# Designing a nanobody against a Clostridium phage protein

The helical site on this Clostridium phage protein poses a mixed chemical problem. Aromatic and aliphatic side chains lie beside glutamates and lysines, so a binder has to cover greasy surface while leaving charged groups either water or a polar partner.

Target sequence: MDNNILRQAEHSLAVHEVKSATTELKEFIPSLVELNKTVYTEMLNQGFDEQQAFKFSCEYTLKTVFQGN

Starting nanobody (VHH): QVQLQESGGGLEQAGDSLRLSCAASGLTSSTGDMGWFRQAPGKEREFVAYIFYGSGSTYYTNSVKGRFTISRDNAKNTVYLQMNSLKPEDTAVYYCARLDPSRGVTPLGMVAYWGQGTQVTVSS

Backbone model:
Amino acid sequence: MDNNILRQAEHSLAVHEVKSATTELKEFIPSLVELNKTVYTEMLNQGFDEQQAFKFSCEYTLKTVFQGN
Amino acid sequence: QVQLQESGGGLEQAGDSLRLSCAASGLTSSTGDMGWFRQAPGKEREFVAYIFYGSGSTYYTNSVKGRFTISRDNAKNTVYLQMNSLKPEDTAVYYCARLDPSRGVTPLGMVAYWGQGTQVTVSS
């Protein structure tokens, strides 16, 4: 099998998978932003400084996306 | 049944160090986040420290940042809170908690399981 043909097929599949995942993520972006803001505000209320509250809320939001629940 | 058992609490003097342990049993998975809370007399329970599963990132309230360190040993299903430079205002019952972010967006709302609590008293 020609290595160029195999690479083109593998690239096309990878691009399709990225486009599909990106489209799904864009549909949820407003909800993720609202979640991020809510968590950030709550961390501030709990006595975290702005830097920790921001880092925590971002990590929390990303974990929610990657856990798929 | 999940159980969280704190130990290591006691009476200390200001400036002392103390290490709390929290042993978990009955867990079907070690992948949960863990945290420490505390409740002083007459006050609401407050969040103290958080450790993410996986990344191991740690977070602390301003009142303990730089003095307390949360850590975990996943092989032993145990979480620790190293408390240095203790102050009288650290006096409280300390609770270990298993956290599940899918349960809520607040630290208290994230708690899936509570420990029994261990008393820490710091005199001047």

Residues are numbered sequentially along each chain, not by an antibody scheme. All structures and all shifts in binding described here are computed, and none has been checked by experiment. Each round applies one or two swaps to the current lead, which is initially the starting nanobody.

## CDR2 and CDR3 along the target's helices

What happens when CDR2 receives Y53N and Y59W together?

Prediction: The variant is expected to be a weaker binder and is set aside. Binder Y53 only grazes target K63, whereas binder Y59 lies against target F48, Q52, K55 and F56 and hydrogen-bonds to E59. Tryptophan is bulkier and lacks the hydroxyl, so it may fit poorly, but the variant has no reliable pose and neither swap is tested alone.

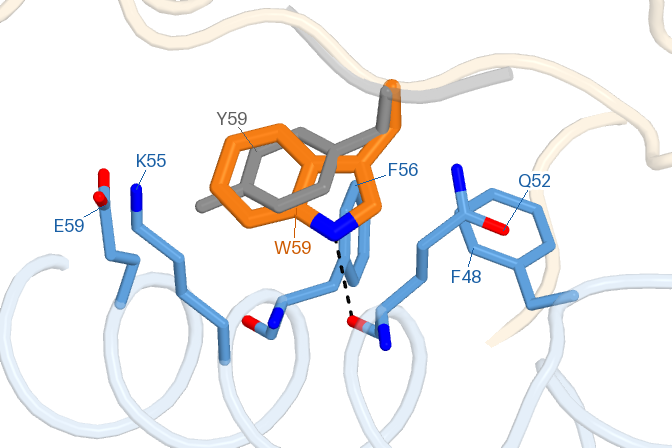
Y59W beside target F48, Q52, K55, F56 and E59, with the old side chain gray, the new one orange and target residues blue. Dashes in these pictures mark polar contacts in a single prediction; the text goes by what most predictions agree on, which may be fewer bonds.

How does P101R in CDR3 affect binding?

Prediction: Predicted affinity increases, and this variant becomes the current lead. Arginine keeps proline's packing and backbone hydrogen bond with target Y60, while also reaching target K63 and bonding to the backbone of G68. Target K63 gains a backbone hydrogen bond with binder Y53 and loses its salt bridge with binder D33. The longer reach plausibly outweighs that loss.

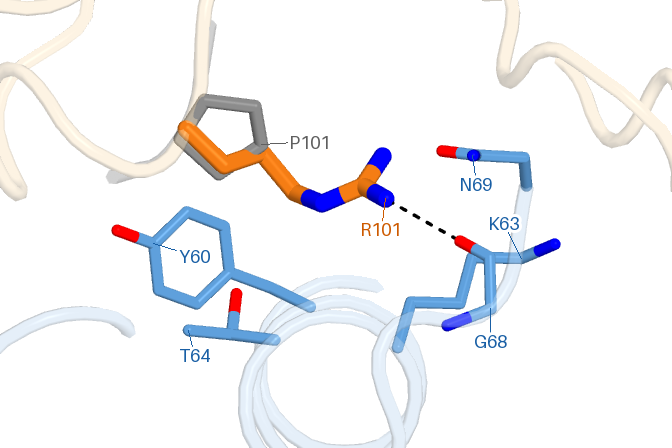
P101R with target Y60, K63, T64, G68 and N69.

What follows from S57Y in CDR2?

Prediction: The nanobody is far less likely to bind, by the model, so serine stays. Its small hydroxyl side chain hydrogen-bonds to target E59. A tyrosine ring may crowd that spot and carry the hydroxyl too far out, though no dependable pose is available to show it.

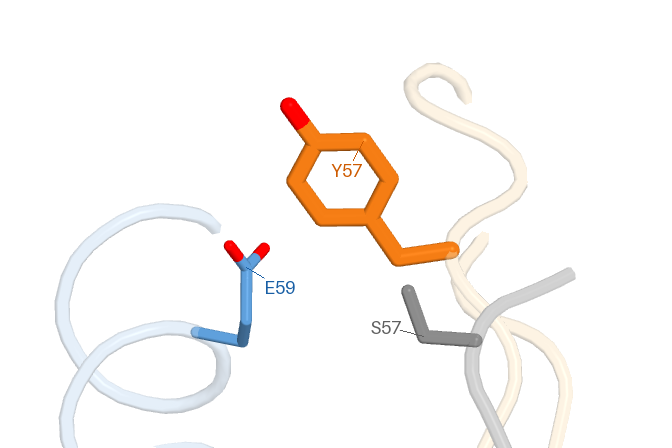
S57Y near target E59.

What do L99F and V105T do together in CDR3?

Prediction: A stronger binder is expected, and both swaps join the current lead. Neither leucine nor phenylalanine at binder position 99 holds a steady target contact. Binder V105 rests on target T38 and V39, while the more polar threonine only brushes L35 and T38. These contacts do not explain the gain, and neither swap can be credited alone.

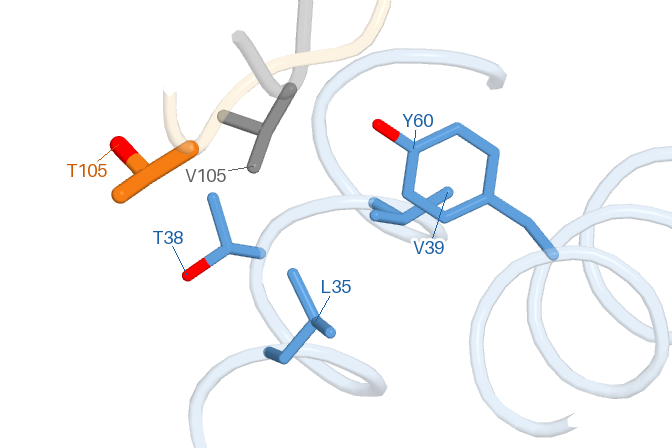
V105T among target L35, T38, V39 and Y60.

## The aromatic patch around target F56 and Y60

How does the CDR2 pair Y50I and S55L fare?

Prediction: Predicted affinity decreases sharply, and the pair is dropped. Isoleucine still meets target F56, as binder Y50 does, but leucine gives up serine's hydrogen bond to target E59 and finds no lasting contact. Binder R101 also sits close to the like charge of target K63, which pairs with binder D33 again. Losing the aromatic ring may matter, but the two effects are not separated.

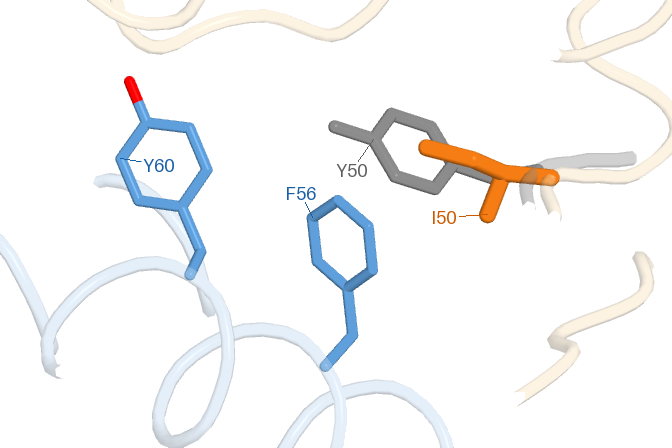
Y50I beside target F56 and Y60.

What does adding a hydroxyl through F52Y do in CDR2?

Prediction: By the model, the variant is less likely to bind, so phenylalanine remains. Binder F52 nestles among target F56, E59, Y60 and K63. Tyrosine adds hydrogen bonds to the backbone of target F56 and Y60 but stops packing against Y60. The new bonds may not repay the cost of taking a hydroxyl out of water.

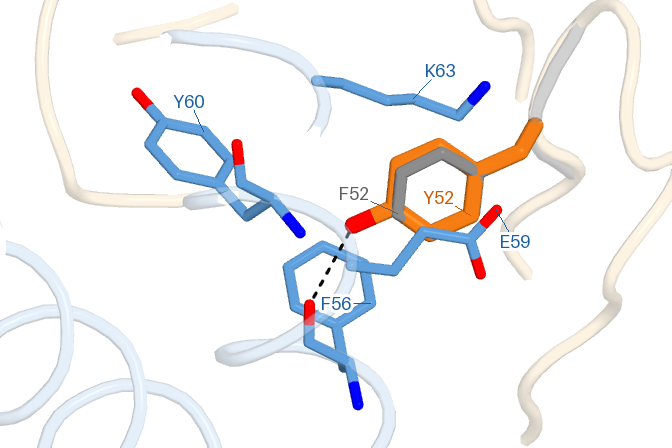
F52Y among target F56, E59, Y60 and K63.

What is the effect of Y59T in CDR2?

Prediction: This is expected to be a much weaker binder, and it is discarded. The variant cannot be placed on the target with confidence. Threonine keeps a hydroxyl, but is probably too short to reach target E59 or to cover F48, Q52, K55 and F56 as tyrosine does.

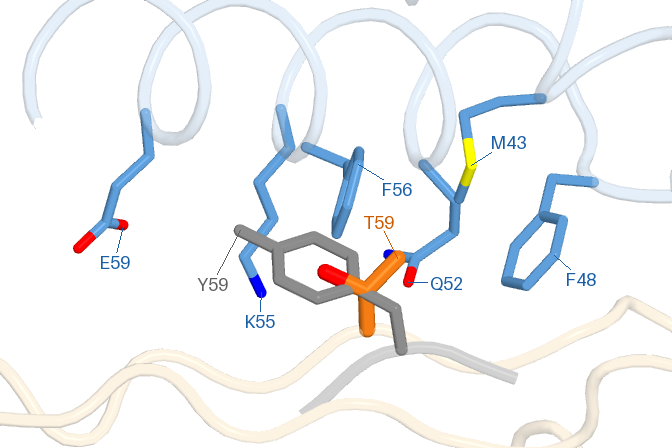
Y59T with target M43, F48, Q52, K55, F56 and E59.

How does the design respond to M110A in CDR3?

Prediction: It is more likely to bind, by the model, and M110A enters the current lead. Methionine leans on target Y60, which alanine hardly reaches. That ring now gains packing from binder Y50, and the residue forms a backbone hydrogen bond with binder T105. Binder R101 also bonds to the backbone of target K63, although binder N62 loses bonds to target G47 and D49. Removing bulk may let the neighbours settle closer.

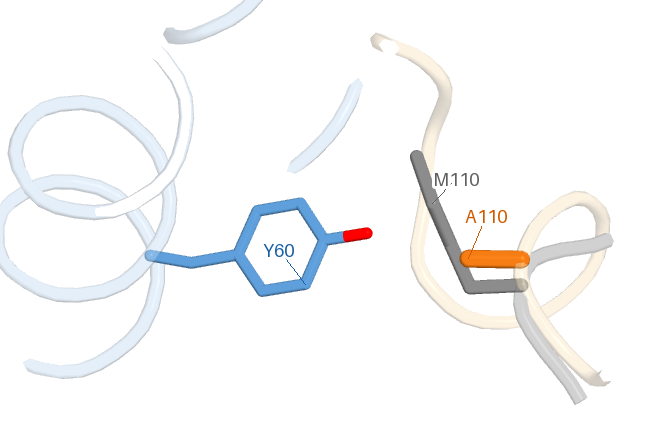
M110A next to target Y60.

## The charged residues: target E42, E59 and K63

What comes of combining R101P and L108E in CDR3?

Prediction: There is a large decrease in predicted affinity, and neither swap is kept. Proline only skims target Y60 and T64, giving up arginine's packing and its bond to the K63 backbone. Binder L108 lies against target E42 and Q46, with a backbone hydrogen bond to E42, whereas glutamate makes no stable contact. Repulsion from target E42 is plausible, and both swaps may contribute.

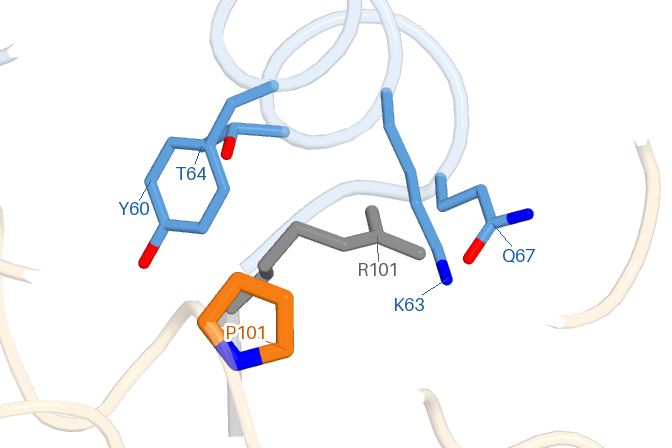
R101P with target Y60, K63, T64 and Q67.

What happens when S55D puts a negative charge in CDR2?

Prediction: Predicted affinity is about unchanged, and the current lead stands. Binder S55 now hydrogen-bonds to both target E59 and K63. Aspartate forms a salt bridge with the lysine but sits near the glutamate, so attraction and repulsion may roughly cancel.

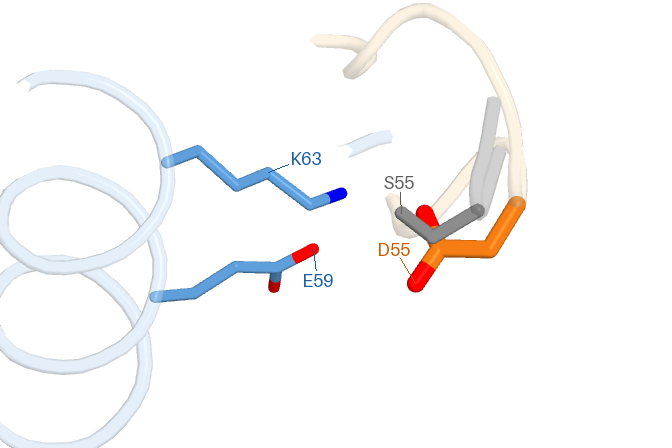
S55D near target E59 and K63.

How do S57F in CDR2 and P107G in CDR3 fare together?

Prediction: A far weaker binder is expected, so both are left behind. Phenylalanine cannot supply serine's hydrogen bond to target E59, and glycine lacks the proline ring that rests on target V39, F56 and Y60. Glycine may also loosen the loop. No trustworthy pose emerges, and either swap could be responsible.

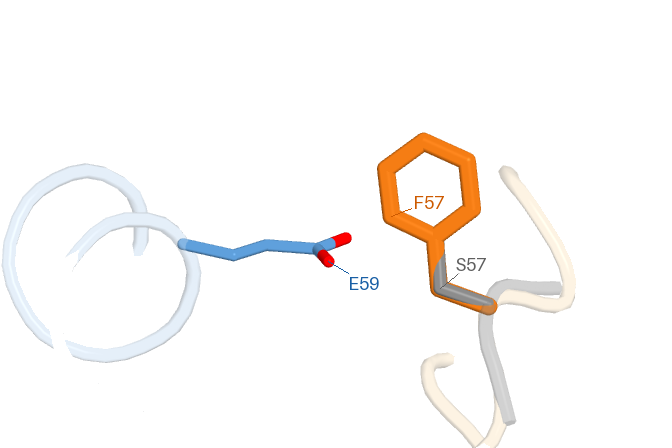
S57F near target E59, with the variant laid onto the earlier design's pose.

What does Y59K do in CDR2?

Prediction: The model makes binding much less likely, and tyrosine is retained. Lysine could in principle pair with target E59, but the variant yields no convincing pose. A flexible, charged chain is probably a poor substitute for a flat ring against target F48 and F56.

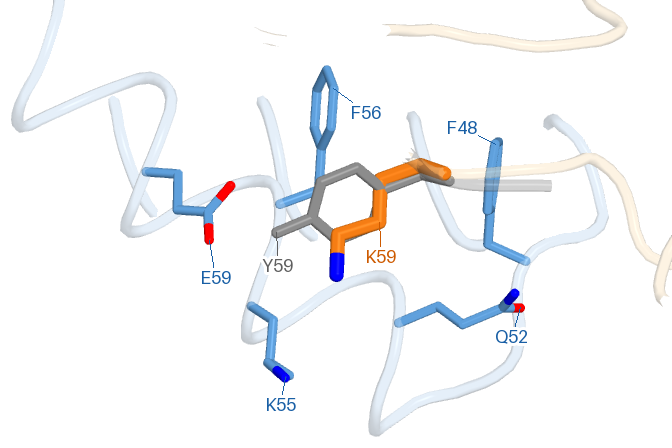
Y59K beside target F48, Q52, K55, F56 and E59.

## Loop positions near target K63 and T64

What is the result of G104A in CDR3?

Prediction: The variant is about as likely to bind, by the model, and is not adopted. Glycine lightly touches target L35 and T64, and alanine is similarly marginal against Y60. Binder R101 shifts from target K63 to T64, and binder T105 loses its backbone bond to target Y60, apparently at little net cost.

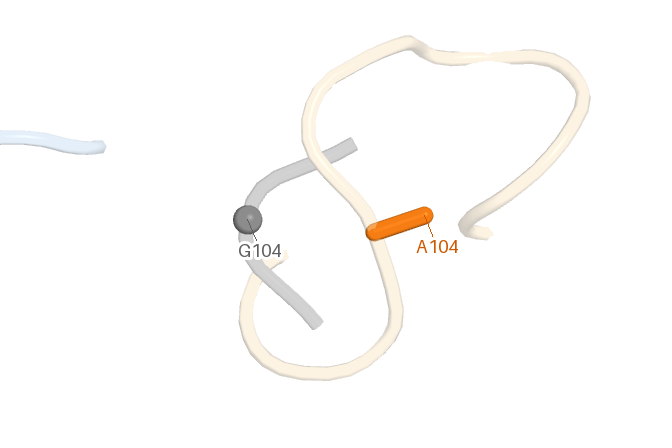
G104A, with the old binder laid onto the new pose and no target residue close enough to draw.

How does S55I in CDR2 compare with the current lead?

Prediction: It is expected to bind about as strongly, and serine stays. Isoleucine loses the hydrogen bonds to target E59 and K63 without making a steady contact of its own, so those bonds seem dispensable. This points toward Y50I in the earlier pairing with S55L, although leucine and isoleucine need not behave alike.

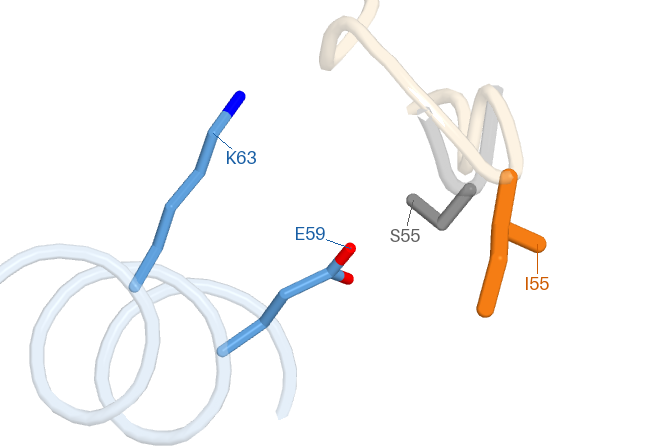
S55I near target E59 and K63.

What happens with R101W in CDR3?

Prediction: Predicted affinity decreases, so arginine remains. Tryptophan still lies against target Y60 and K63 but lacks the bond to the K63 backbone. Packing also lapses between binder Y50 and target Y60, and between binder T106 and target T38 and V39. Each of these contacts is also lost in a neutral round, so no single one explains the result. Arginine's flexible, polar chain may simply fit better overall.

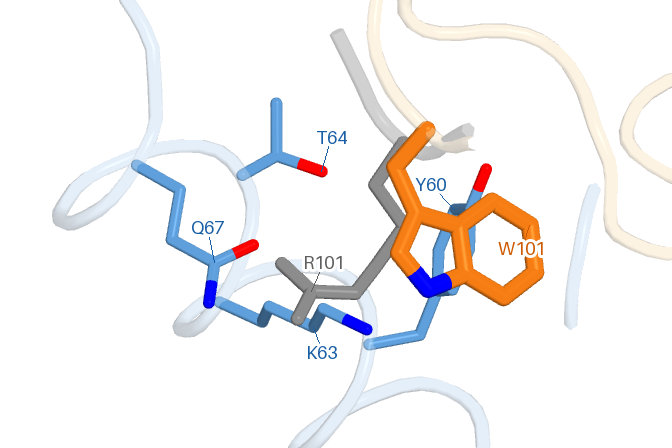
R101W with target Y60, K63, T64 and Q67.

## Nonpolar surfaces at target F48 and V39

Where does Y59G in CDR2 leave the design?

Prediction: Predicted affinity decreases steeply, and the swap is rejected. Glycine barely reaches target F48 and Q52, and tyrosine's contacts with K55, F56 and E59 disappear. Binder Y50 picks up target F48, but apparently cannot make up for the missing ring.

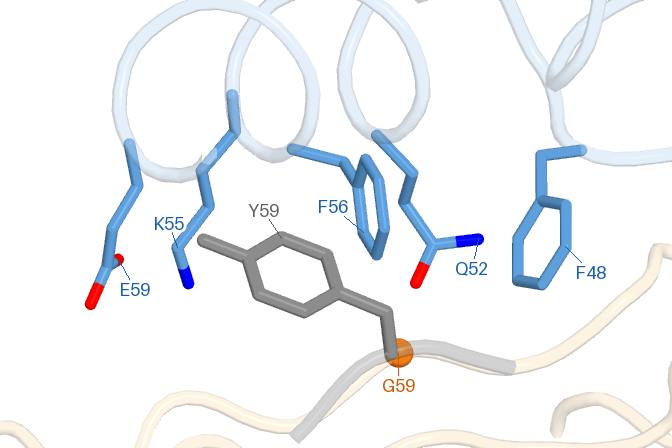
Y59G beside target F48, Q52, K55, F56 and E59.

What does T105N change in CDR3?

Prediction: The modelled likelihood of binding holds roughly steady, and threonine is kept. Asparagine trades the backbone hydrogen bond to target Y60 for glancing contacts with L35, V39 and Y60, while binder R101 moves from target K63 to T64. This stretch of loop seems to tolerate several arrangements.

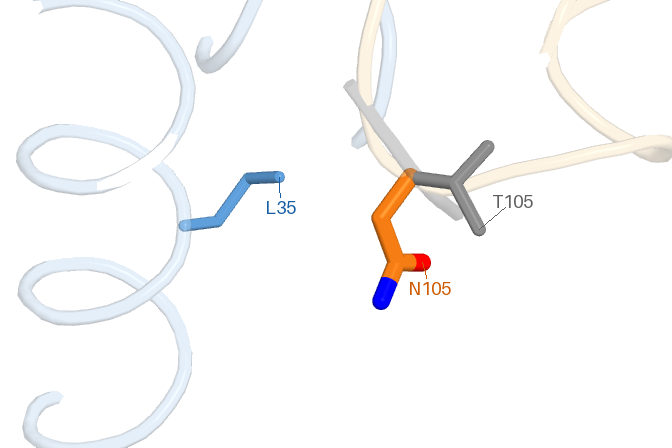
T105N near target L35.

How does P107V in CDR3 perform?

Prediction: The variant is expected to be a similarly strong binder, and the current lead is unchanged. Valine preserves proline's packing against target V39, F56 and Y60, adds E42 and M43, and makes a backbone hydrogen bond to E42. Binder R101 and T105 lose their bonds to target K63 and Y60, which may offset those gains.

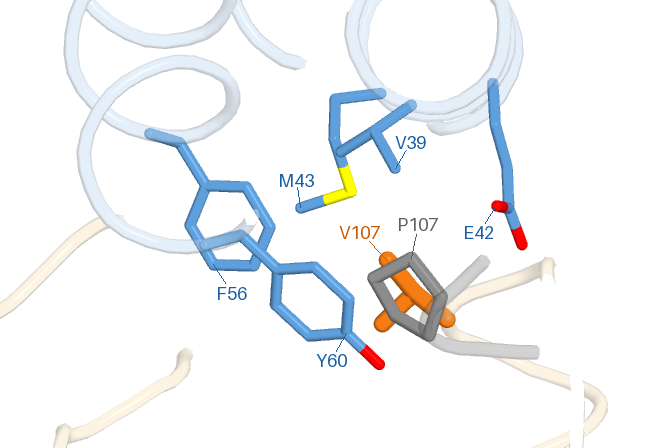
P107V among target V39, E42, M43, F56 and Y60.

## The whole interface

The best design carries L99F, P101R, V105T and M110A, all in CDR3. It is expected to be a much stronger binder than the starting nanobody, and its interface is predicted with confidence.

Final sequence: QVQLQESGGGLEQAGDSLRLSCAASGLTSSTGDMGWFRQAPGKEREFVAYIFYGSGSTYYTNSVKGRFTISRDNAKNTVYLQMNSLKPEDTAVYYCARFDRSRGTTPLGAVAYWGQGTQVTVSS

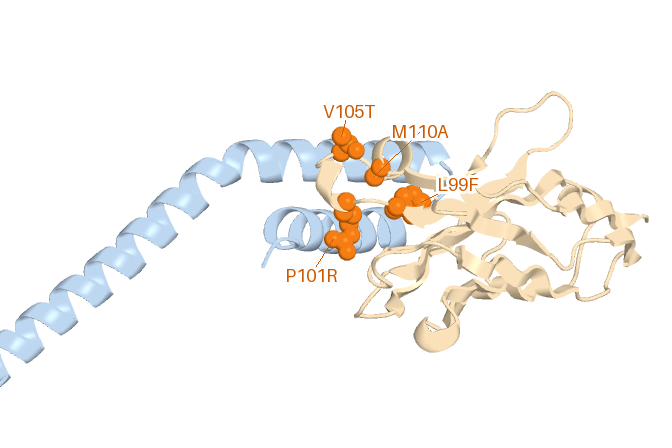
The final complex, with the target pale blue, the binder pale orange and side chains that differ from the start as orange spheres.

The predictions favor an aromatic core in CDR2. Binder Y59 covers target F48 and F56 while bonding to E59, and binder F52 does better without a hydroxyl. Binder Y50 spans target F56 and Y60, though its support comes from a paired swap. A small polar serine suits binder position 57. Framework residues F47, T61, N62 and K65 meet the target loop from G47 to D49, but their preferences are untested.

In CDR3, the predictions favor a long, flexible arginine at 101 and a small alanine at 110, with F99 and T105 supported as a pair. Proline or valine serves at 107, and L108 covers target E42 and Q46. Binder positions 55, 104 and 105 tolerate some variation.

The modelled results argue against replacing binder Y59, placing a large ring at 57 or 101, and, less certainly, putting an acid at 108 near target E42. Extra polar contacts are no guarantee either: the salt bridge between binder D33 and target K63 returns in several variants predicted to bind more weakly.